# Mutational analysis of a minibinder against a rhodanese domain-containing protein

The target was a rhodanese domain-containing protein from Gammaproteobacteria.

Target sequence: MILSVPELVEQAKKLVNCVSAAEAFKSKSATFIDVREPEECTASPVENSITIPRGVLEMNIAKHCTDAEMEIYVHCASGGRAALAAEQLQRIGYKNVKAISSPHDDVRQAQKNQ

Starting minibinder sequence: MSREERRRRLVRRIEREFYDAASRNMSRLLRRLKRRLAGNELADAALDYIGDEFMIPAMRQLRRLLQFL

Predicted complex (target, then binder):
Amino acid sequence: MILSVPELVEQAKKLVNCVSAAEAFKSKSATFIDVREPEECTASPVENSITIPRGVLEMNIAKHCTDAEMEIYVHCASGGRAALAAEQLQRIGYKNVKAISSPHDDVRQAQKNQ
Amino acid sequence: MSREERRRRLVRRIEREFYDAASRNMSRLLRRLKRRLAGNELADAALDYIGDEFMIPAMRQLRRLLQFL
Repeated sequence: MILSVPELVEQAKKLVNCVSAAEAFKSKSATFIDVREPEECTASPVENSITIPRGVLEMNIAKHCTDAEMEIYVHCASGGRAALAAEQLQRIGYKNVKAISSPHDDVRQAQKNQ
Repeated sequence: MSREERRRRLVRRIEREFYDAASRNMSRLLRRLKRRLAGNELADAALDYIGDEFMIPAMRQLRRLLQFL
């Protein structure tokens, strides 16, 4: 069985907590992970988010998040990569991970309003 | 400022304006579509991915065009 990407994202969303950008940025202590590609982050950065492109997330997350209980929010361009990334982080063992389902413009505005 | 520095600044500005405008318009469209398709979980997941599917190829094609500046 070969899943389409929308089917894969749907399955991930059933396994992870998805929140809006507005809700996520109410937290002052959380770690925000931007899993967009470097060219996206360079063009339109989200201040104070740690940039880890999704393709190397598993290899790099431990450098930034050393405690399984850390509050982690993942965001991307429109929410799909974030849901998949959050599912992977849960598989690795992070227990307080949420995916931001909001598109990047909402994330950028929510961060600025913080 | 050198000619090359001016070109790089122009390219970065075009990329920024393109990405931000595309994301803003995507956000408006996705909000409307999700309201109209409320209750369809597969459609909702597809809409969460639509920007991810298009933004990277679009940026790469824009960069290819901008190489001729």

All structures, and every judgement of how a mutation affected binding, were computed rather than measured.

## 1. S23H/L30Y/I56K

Owing to S23H/L30Y/I56K, the complex was predicted to weaken greatly relative to the starting design. Binder Ser23 had rested on target His104 and hydrogen-bonded to the Asp105 backbone. Binder Leu30 had grazed target Ser78 and Pro103, while binder Ile56 lay against target Glu37 and Glu40. The variant could not be placed reliably on the target, so its new contacts were unknown and no single mutation could be blamed.

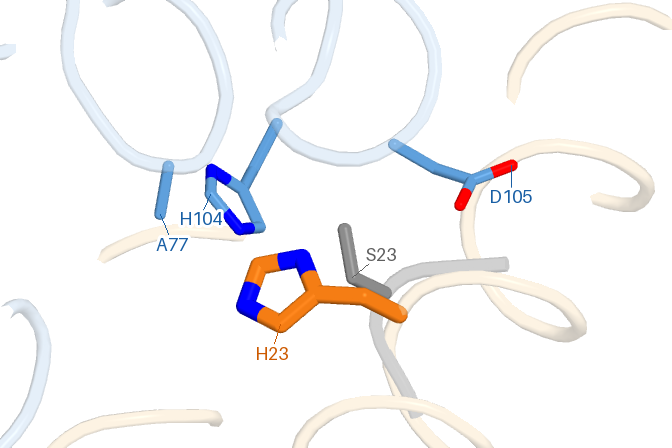
S23H, with the old side chain in gray, the new one in orange, and target Ala77, His104 and Asp105 in blue. Throughout, dashed lines are the polar contacts of just the one model drawn; the text counts only contacts that most of the models share.

## 2. D20R/D44H

Applied to the starting binder, D20R/D44H was predicted to benefit binding. Binder Arg20 kept the hydrogen bond to target Ser44 and added packing there, but replaced a salt bridge to target Arg108 with a like-charge pairing. Binder His44 gave up the aspartate's salt bridge to target Lys13. Although binder Arg63 gained one with target Glu39, the contacts did not readily explain the improvement. This variant became the running best.

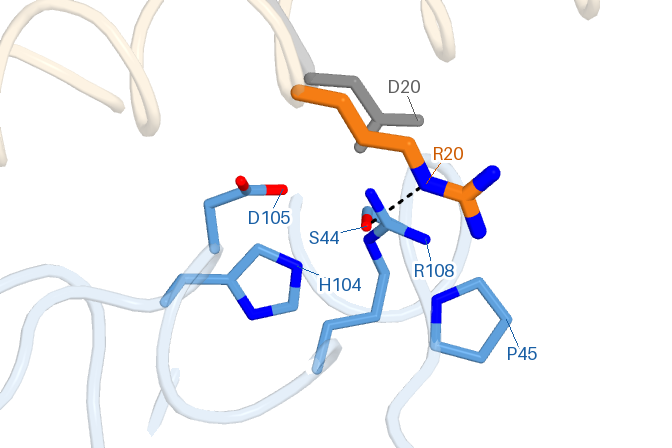
D20R with target Ser44, Pro45, His104, Asp105 and Arg108.

## 3. R24Q/R60L

The complex bearing R24Q/R60L was modelled as looser than that of the running best. Binder Gln24 still touched target Asp105 but lacked the arginine's salt bridge, and binder Leu60 lost the one to target Glu39. Binder Ser23 also ceased to pack against target His104. Removing two positive partners from acidic target residues plausibly explained the decline.

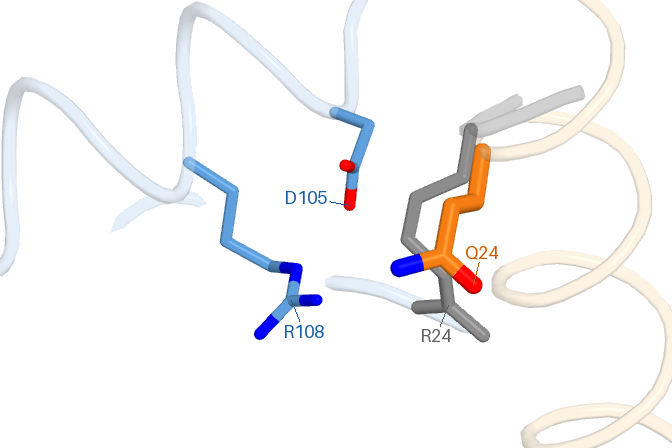
R24Q beside target Asp105 and Arg108.

## 4. L10R/A45S/A46Y

The model estimated that L10R/A45S/A46Y diminished binding. Binder position 10 made no lasting contact in either form. Binder Ser45 stayed against target Val9 and Glu10, adding a hydrogen bond to the latter's backbone, and binder Tyr46 covered target Pro6 as alanine had. Elsewhere, binder Glu41 lost its packing on target Glu10, and binder Arg63 its salt bridge. Enlarging the two alanines may have disturbed the seating of the second helix.

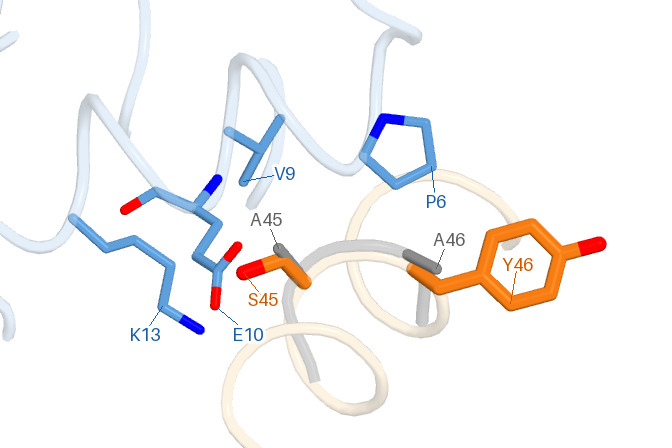
A45S/A46Y with target Pro6, Val9, Glu10 and Lys13.

## 5. R16A/L47I

R16A/L47I amounted to a predicted setback. Binder Ala16 packed against target Ala43, which the arginine had only brushed, and binder position 47 remained in marginal contact with target Ser78. Neither local change explained the result, although the loss of packing between binder Ser23 and target His104 suggested a small shift of the first helix.

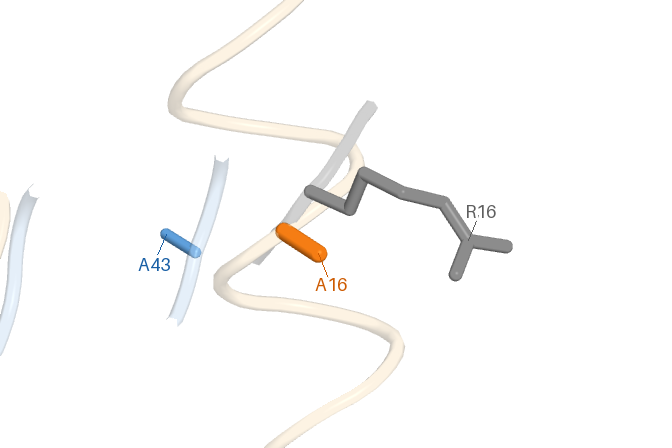
R16A next to target Ala43.

## 6. D48T/R60N

With D48T/R60N, the design was predicted to be a far poorer binder than the running best. Binder Asp48 had formed a salt bridge with target Lys13 and backbone hydrogen bonds to target Ser78 and Gly80; threonine retained only the packing on target Gly79. Binder positions 60 and 63 both lost their salt bridges to target Glu39. Polar contacts thus disappeared at two sites, and either loss could have mattered.

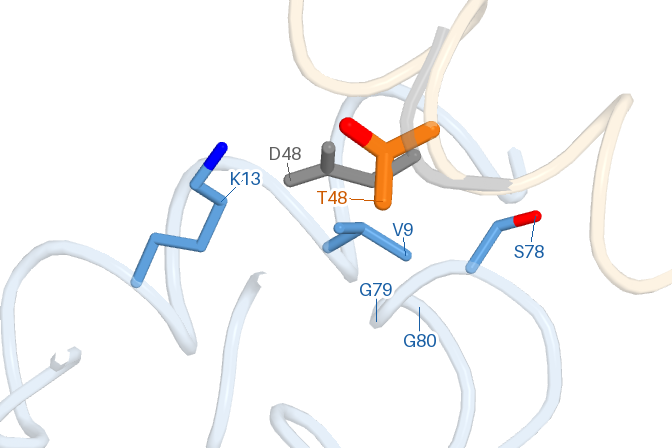
D48T among target Val9, Lys13, Ser78, Gly79 and Gly80.

## 7. L42K/M59Y

L42K/M59Y weakened the modelled complex considerably. Binder Leu42 had spanned target Pro6, Glu7 and Glu10, with a backbone hydrogen bond to the last. Lysine kept only the packing on target Glu10, suggesting that a complementary charge was a poor substitute for leucine's nonpolar shape. Binder Tyr59 reached target Glu39 as well as Ala43, while binder Arg63 lost its salt bridge to that glutamate, so the tyrosine may also have contributed.

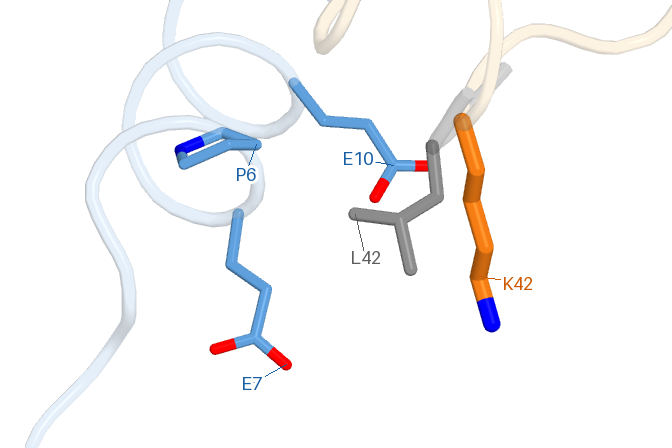
L42K facing target Pro6, Glu7 and Glu10.

## 8. R24K/D52P/M55W

In this binder, R24K/D52P/M55W was predicted to be highly detrimental. No dependable bound arrangement emerged. Binder Asp52 had hydrogen-bonded to the backbone of target Ala77, Ser78, Gly80 and Arg81, and formed a salt bridge with that arginine. Proline lacks the carboxylate and tends to distort helices, making it a plausible cause. However, the variant also replaced binder Arg24, a partner of target Asp105, and enlarged binder Met55, which had skimmed target Glu40 and Ala77.

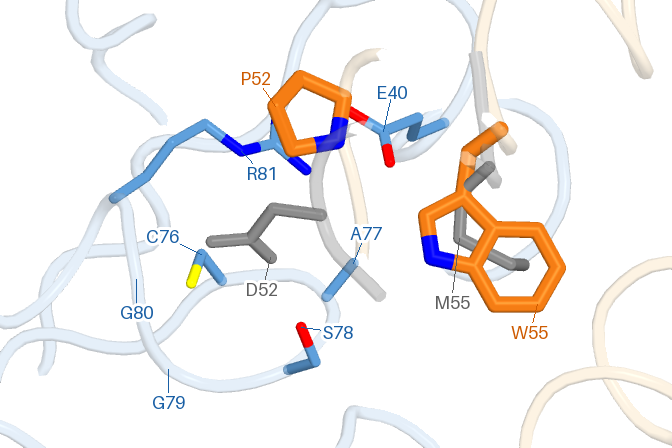
D52P/M55W, with the variant laid onto the earlier design's pose, beside target Glu40 and Cys76 through Arg81.

## 9. E17F/S23A/N25V

The complex bearing E17F/S23A/N25V was predicted to be tighter than that of the running best. Binder Ala23 only brushed target His104 and Asp105, giving up the serine's packing and hydrogen bond. Binder positions 17 and 25 had no persistent target contact before or after. The contacts therefore offered no explanation, although alanine's preference for helices might have helped. All three mutations were carried forward.

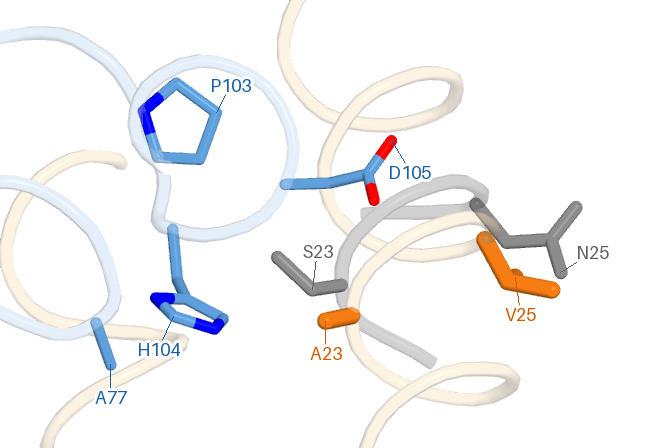
S23A/N25V with target Ala77, Pro103, His104 and Asp105.

## 10. L29I/P57Y

The model estimated that L29I/P57Y boosted binding. Neither position engaged the target directly, before or after. Nearby, however, binder Ile56 gained packing on target Arg81, binder Arg60 a salt bridge to target Glu37, and binder Arg63 packing on target Glu39. Removing a proline may have let the second helix present these residues better, though its effect was not separated from that of L29I. The variant became the running best.

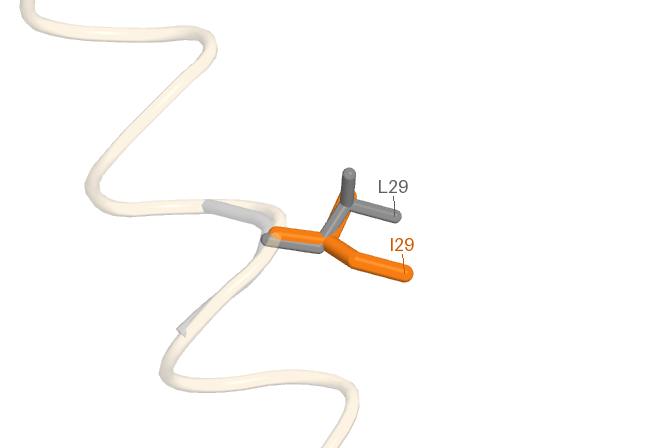
L29I, with no target residue near enough to be drawn.

## 11. D52W/R63Y

D52W/R63Y was a large predicted setback. Binder Trp52 lay against target Val5, Arg81 and Leu84, but lost the aspartate's salt bridge and its hydrogen bonds to the backbone of the target's Ala77–Arg81 segment. Nonpolar bulk apparently could not replace a carboxylate suited to backbone amides and a neighbouring positive charge. Binder Tyr63 preserved packing on target Glu39, while binder Ile56 and Arg60 lost their recently gained contacts.

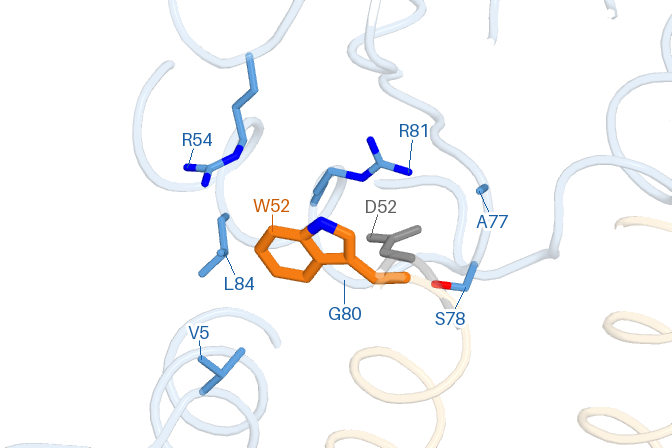
D52W among target Val5, Arg54, Ala77, Ser78, Gly80, Arg81 and Leu84.

## 12. Y19I/R31Y

Y19I/R31Y gave a binder expected to be poorer than the running best. Binder Tyr19 had hydrogen-bonded to target Arg36 and Glu40 and packed against target Glu40, Ala43, Ser44 and His104. Isoleucine, lacking both ring and hydroxyl, reached only target Ala43. Binder Tyr31 offered nothing in place of the arginine's salt bridge to target Asp106. Either loss could have loosened the first helix's hold.

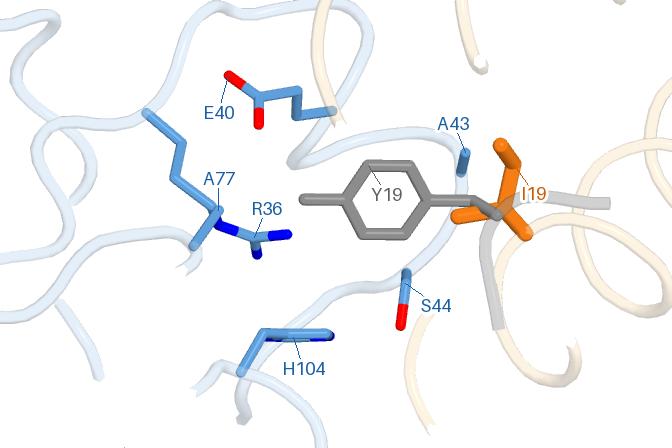
Y19I with target Arg36, Glu40, Ala43, Ser44, Ala77 and His104.

## 13. A45D/D48Q/I56Y

Owing to A45D/D48Q/I56Y, the computed complex weakened sharply. Binder Asp45 gained a salt bridge to target Lys13 but brought negative charge beside target Glu10. Binder Gln48 exchanged its predecessor's salt bridge with that lysine for a hydrogen bond and also reached the backbone of target Ser101. Binder position 56 moved from target Arg81 to Glu37. Binder Glu41 and Leu42 each lost an interaction with target Glu10, consistent with crowding or repulsion around the new aspartate.

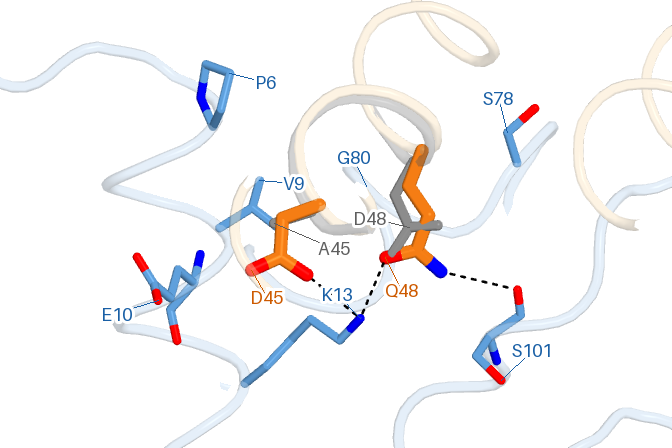
A45D/D48Q with target Pro6, Val9, Glu10, Lys13, Ser78, Gly80 and Ser101.

## 14. I56K/M59H

Applied to the running best, I56K/M59H was predicted to be roughly neutral and was not retained. Binder Lys56 still packed against target Arg81 despite their like charges, and binder His59 touched target Glu40 as well as Glu39. Binder Asp48 and Asp52 lost hydrogen bonds to target Ser78, perhaps offset by new contacts from binder Glu15 and Arg16 to target Ala43. I56K, also present in variant 1, was thus tolerated in this setting.

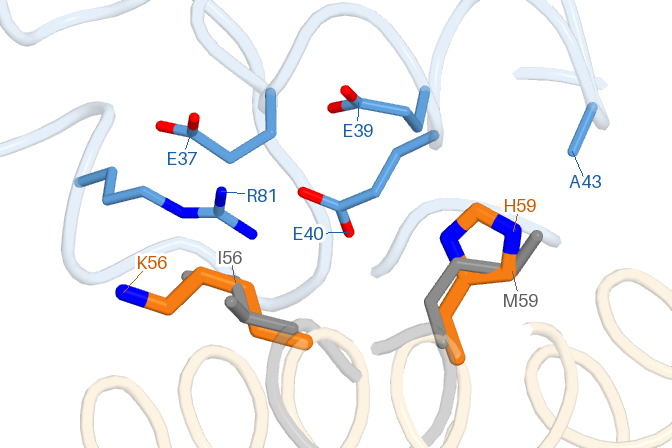
I56K/M59H beside target Glu37, Glu39, Glu40, Ala43 and Arg81.

## 15. M55Y/Q61I

The complex bearing M55Y/Q61I was modelled as much looser than that of the running best. Binder Tyr55 sat on target Ala77 as methionine had, and binder position 61 stayed clear of the target. Binder Asp48 and Asp52 lost hydrogen bonds to target Ser78, but the same losses had been tolerated in variant 14. A rigid ring may have fitted poorly against the loop, although the contacts did not account for so large a decline.

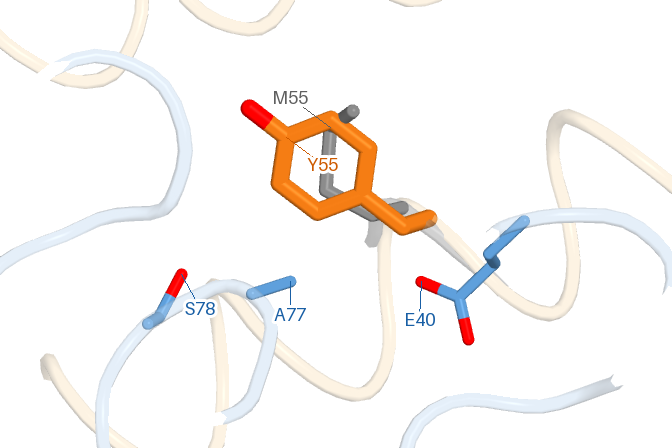
M55Y near target Glu40, Ala77 and Ser78.

## 16. M55R/I56G

The model estimated that M55R/I56G greatly diminished binding. Binder Arg55 left target Ala77 and formed a salt bridge with target Glu40, which also placed it near the positive target Arg81. Binder Gly56 lost the isoleucine's packing on that arginine, and binder Arg20 lost its contacts with target Ser44. Reduced packing, repulsion and glycine's flexibility may together have outweighed the new ion pair.

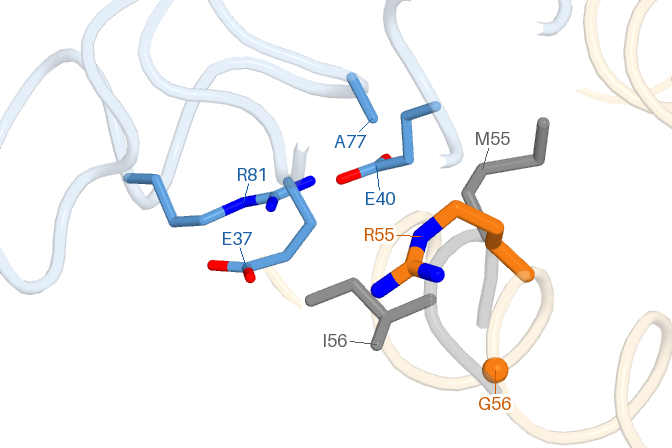
M55R/I56G with target Glu37, Glu40, Ala77 and Arg81.

## 17. R20P/L30G/D48A

R20P/L30G/D48A amounted to an approximately neutral change in predicted binding and was not carried forward. Binder Pro20 kept only the packing on target Ser44, and binder Gly30 gave up the leucine's faint contacts. Binder Ala48 remained on target Gly79 without a salt bridge to target Lys13. That bridge therefore appeared dispensable here, so the declines in variants 6 and 13 more probably reflected the particular replacements or their accompanying mutations.

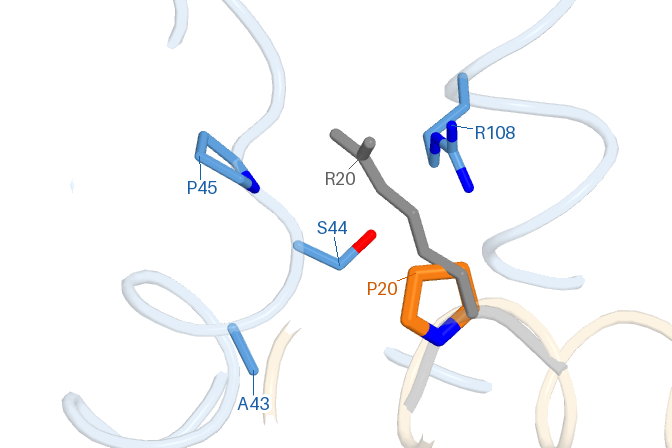
R20P beside target Ala43, Ser44, Pro45 and Arg108.

## 18. A45Q/R63F

With A45Q/R63F, the design was expected to bind far more poorly than the running best. Binder Gln45 extended beyond target Val9 and Glu10 to Pro6 and Lys13, hydrogen-bonding to the lysine. Binder Phe63 lost contact with target Glu39, and binder Ser27 its hydrogen bond to target Asp106. As in both earlier variants that enlarged binder Ala45, binder Glu41 stopped packing against target Glu10, again suggesting limited room at this site.

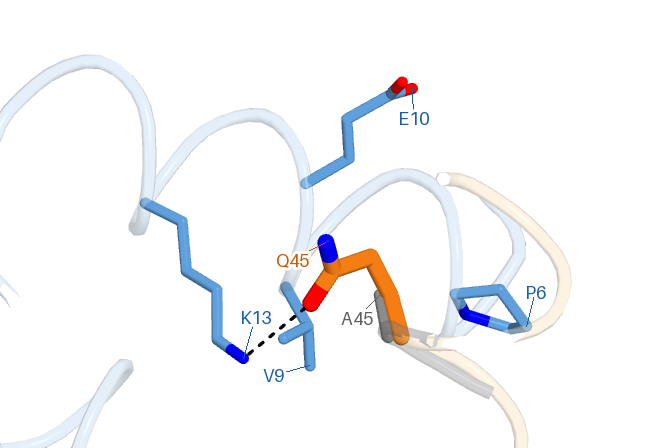
A45Q facing target Pro6, Val9, Glu10 and Lys13.

## 19. R20D/A23S/S27G

R20D/A23S/S27G left the complex at about the same predicted strength and was not adopted. The two reversions restored the salt bridge from binder Asp20 to target Arg108 and the contacts of binder Ser23 with target His104 and Asp105. Binder Gly27 lost the hydrogen bond to target Asp106 and most contact with target Pro103. Gains and losses may have cancelled, or these positions may have contributed little.

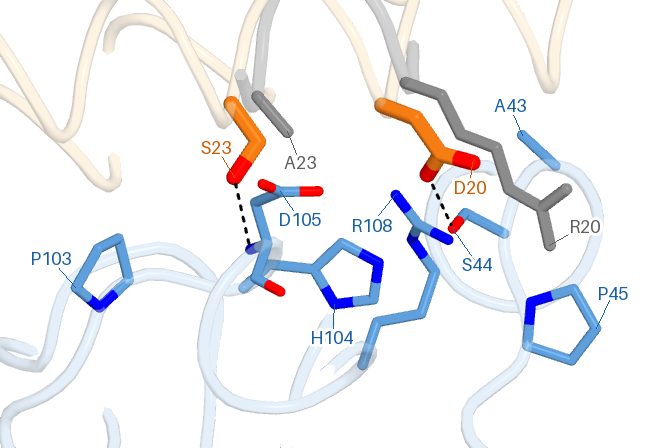
R20D/A23S with target Ala43, Ser44, Pro45, Pro103, His104, Asp105 and Arg108.

## The final design

The best design overall was variant 10, which carried E17F/D20R/S23A/N25V/L29I/D44H/P57Y. It was predicted to bind far better than the starting design, and its interface was modelled with confidence.

Final sequence: MSREERRRRLVRRIERFFYRAAARVMSRILRRLKRRLAGNELAHAALDYIGDEFMIYAMRQLRRLLQFL

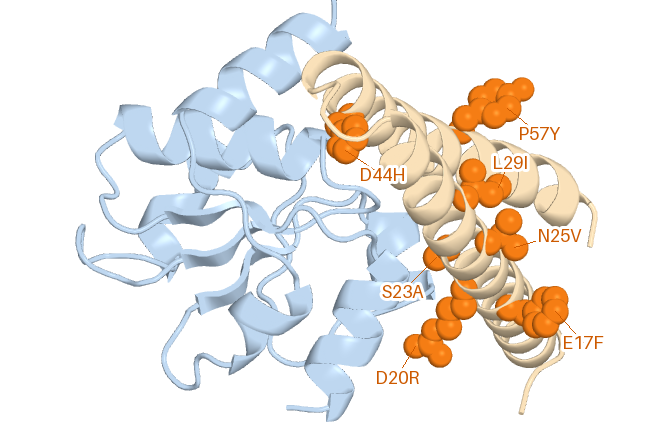
The whole final complex, with the target in pale blue, the binder in pale orange and the side chains that differ from the start as orange spheres.

## What the target wants from a binder

Because mutations always came in groups, preferences at individual positions remain inferences. On the binder's second helix, the predictions favored Asp52, whose carboxylate met the backbone of the target's Ala77–Arg81 segment and the charge of Arg81. They also favored nonpolar Leu42 and small Ala45 and Ala46 in the binder against the target's N-terminal helix, flexible binder Met55 on target Ala77, and binder arginines at 60 and 63 facing the acidic patch of target Glu37 and Glu39.

On the first helix, they favored the ring and hydroxyl of binder Tyr19 near target Arg36 and Glu40, with binder Arg24 and Arg31 beside target Asp105 and Asp106. Binder positions 20, 23, 27, 30, 48, 56 and 59 accepted some substitutions.

The predictions argued against replacing binder Asp52, enlarging Ala45, placing a ring or a charge at 55, or removing the arginines that faced acidic target residues. Added contacts often failed to rescue such variants. The predicted gains instead came with changes at or beyond the edge of the interface, including the removal of a helical proline, that left the central interactions in place.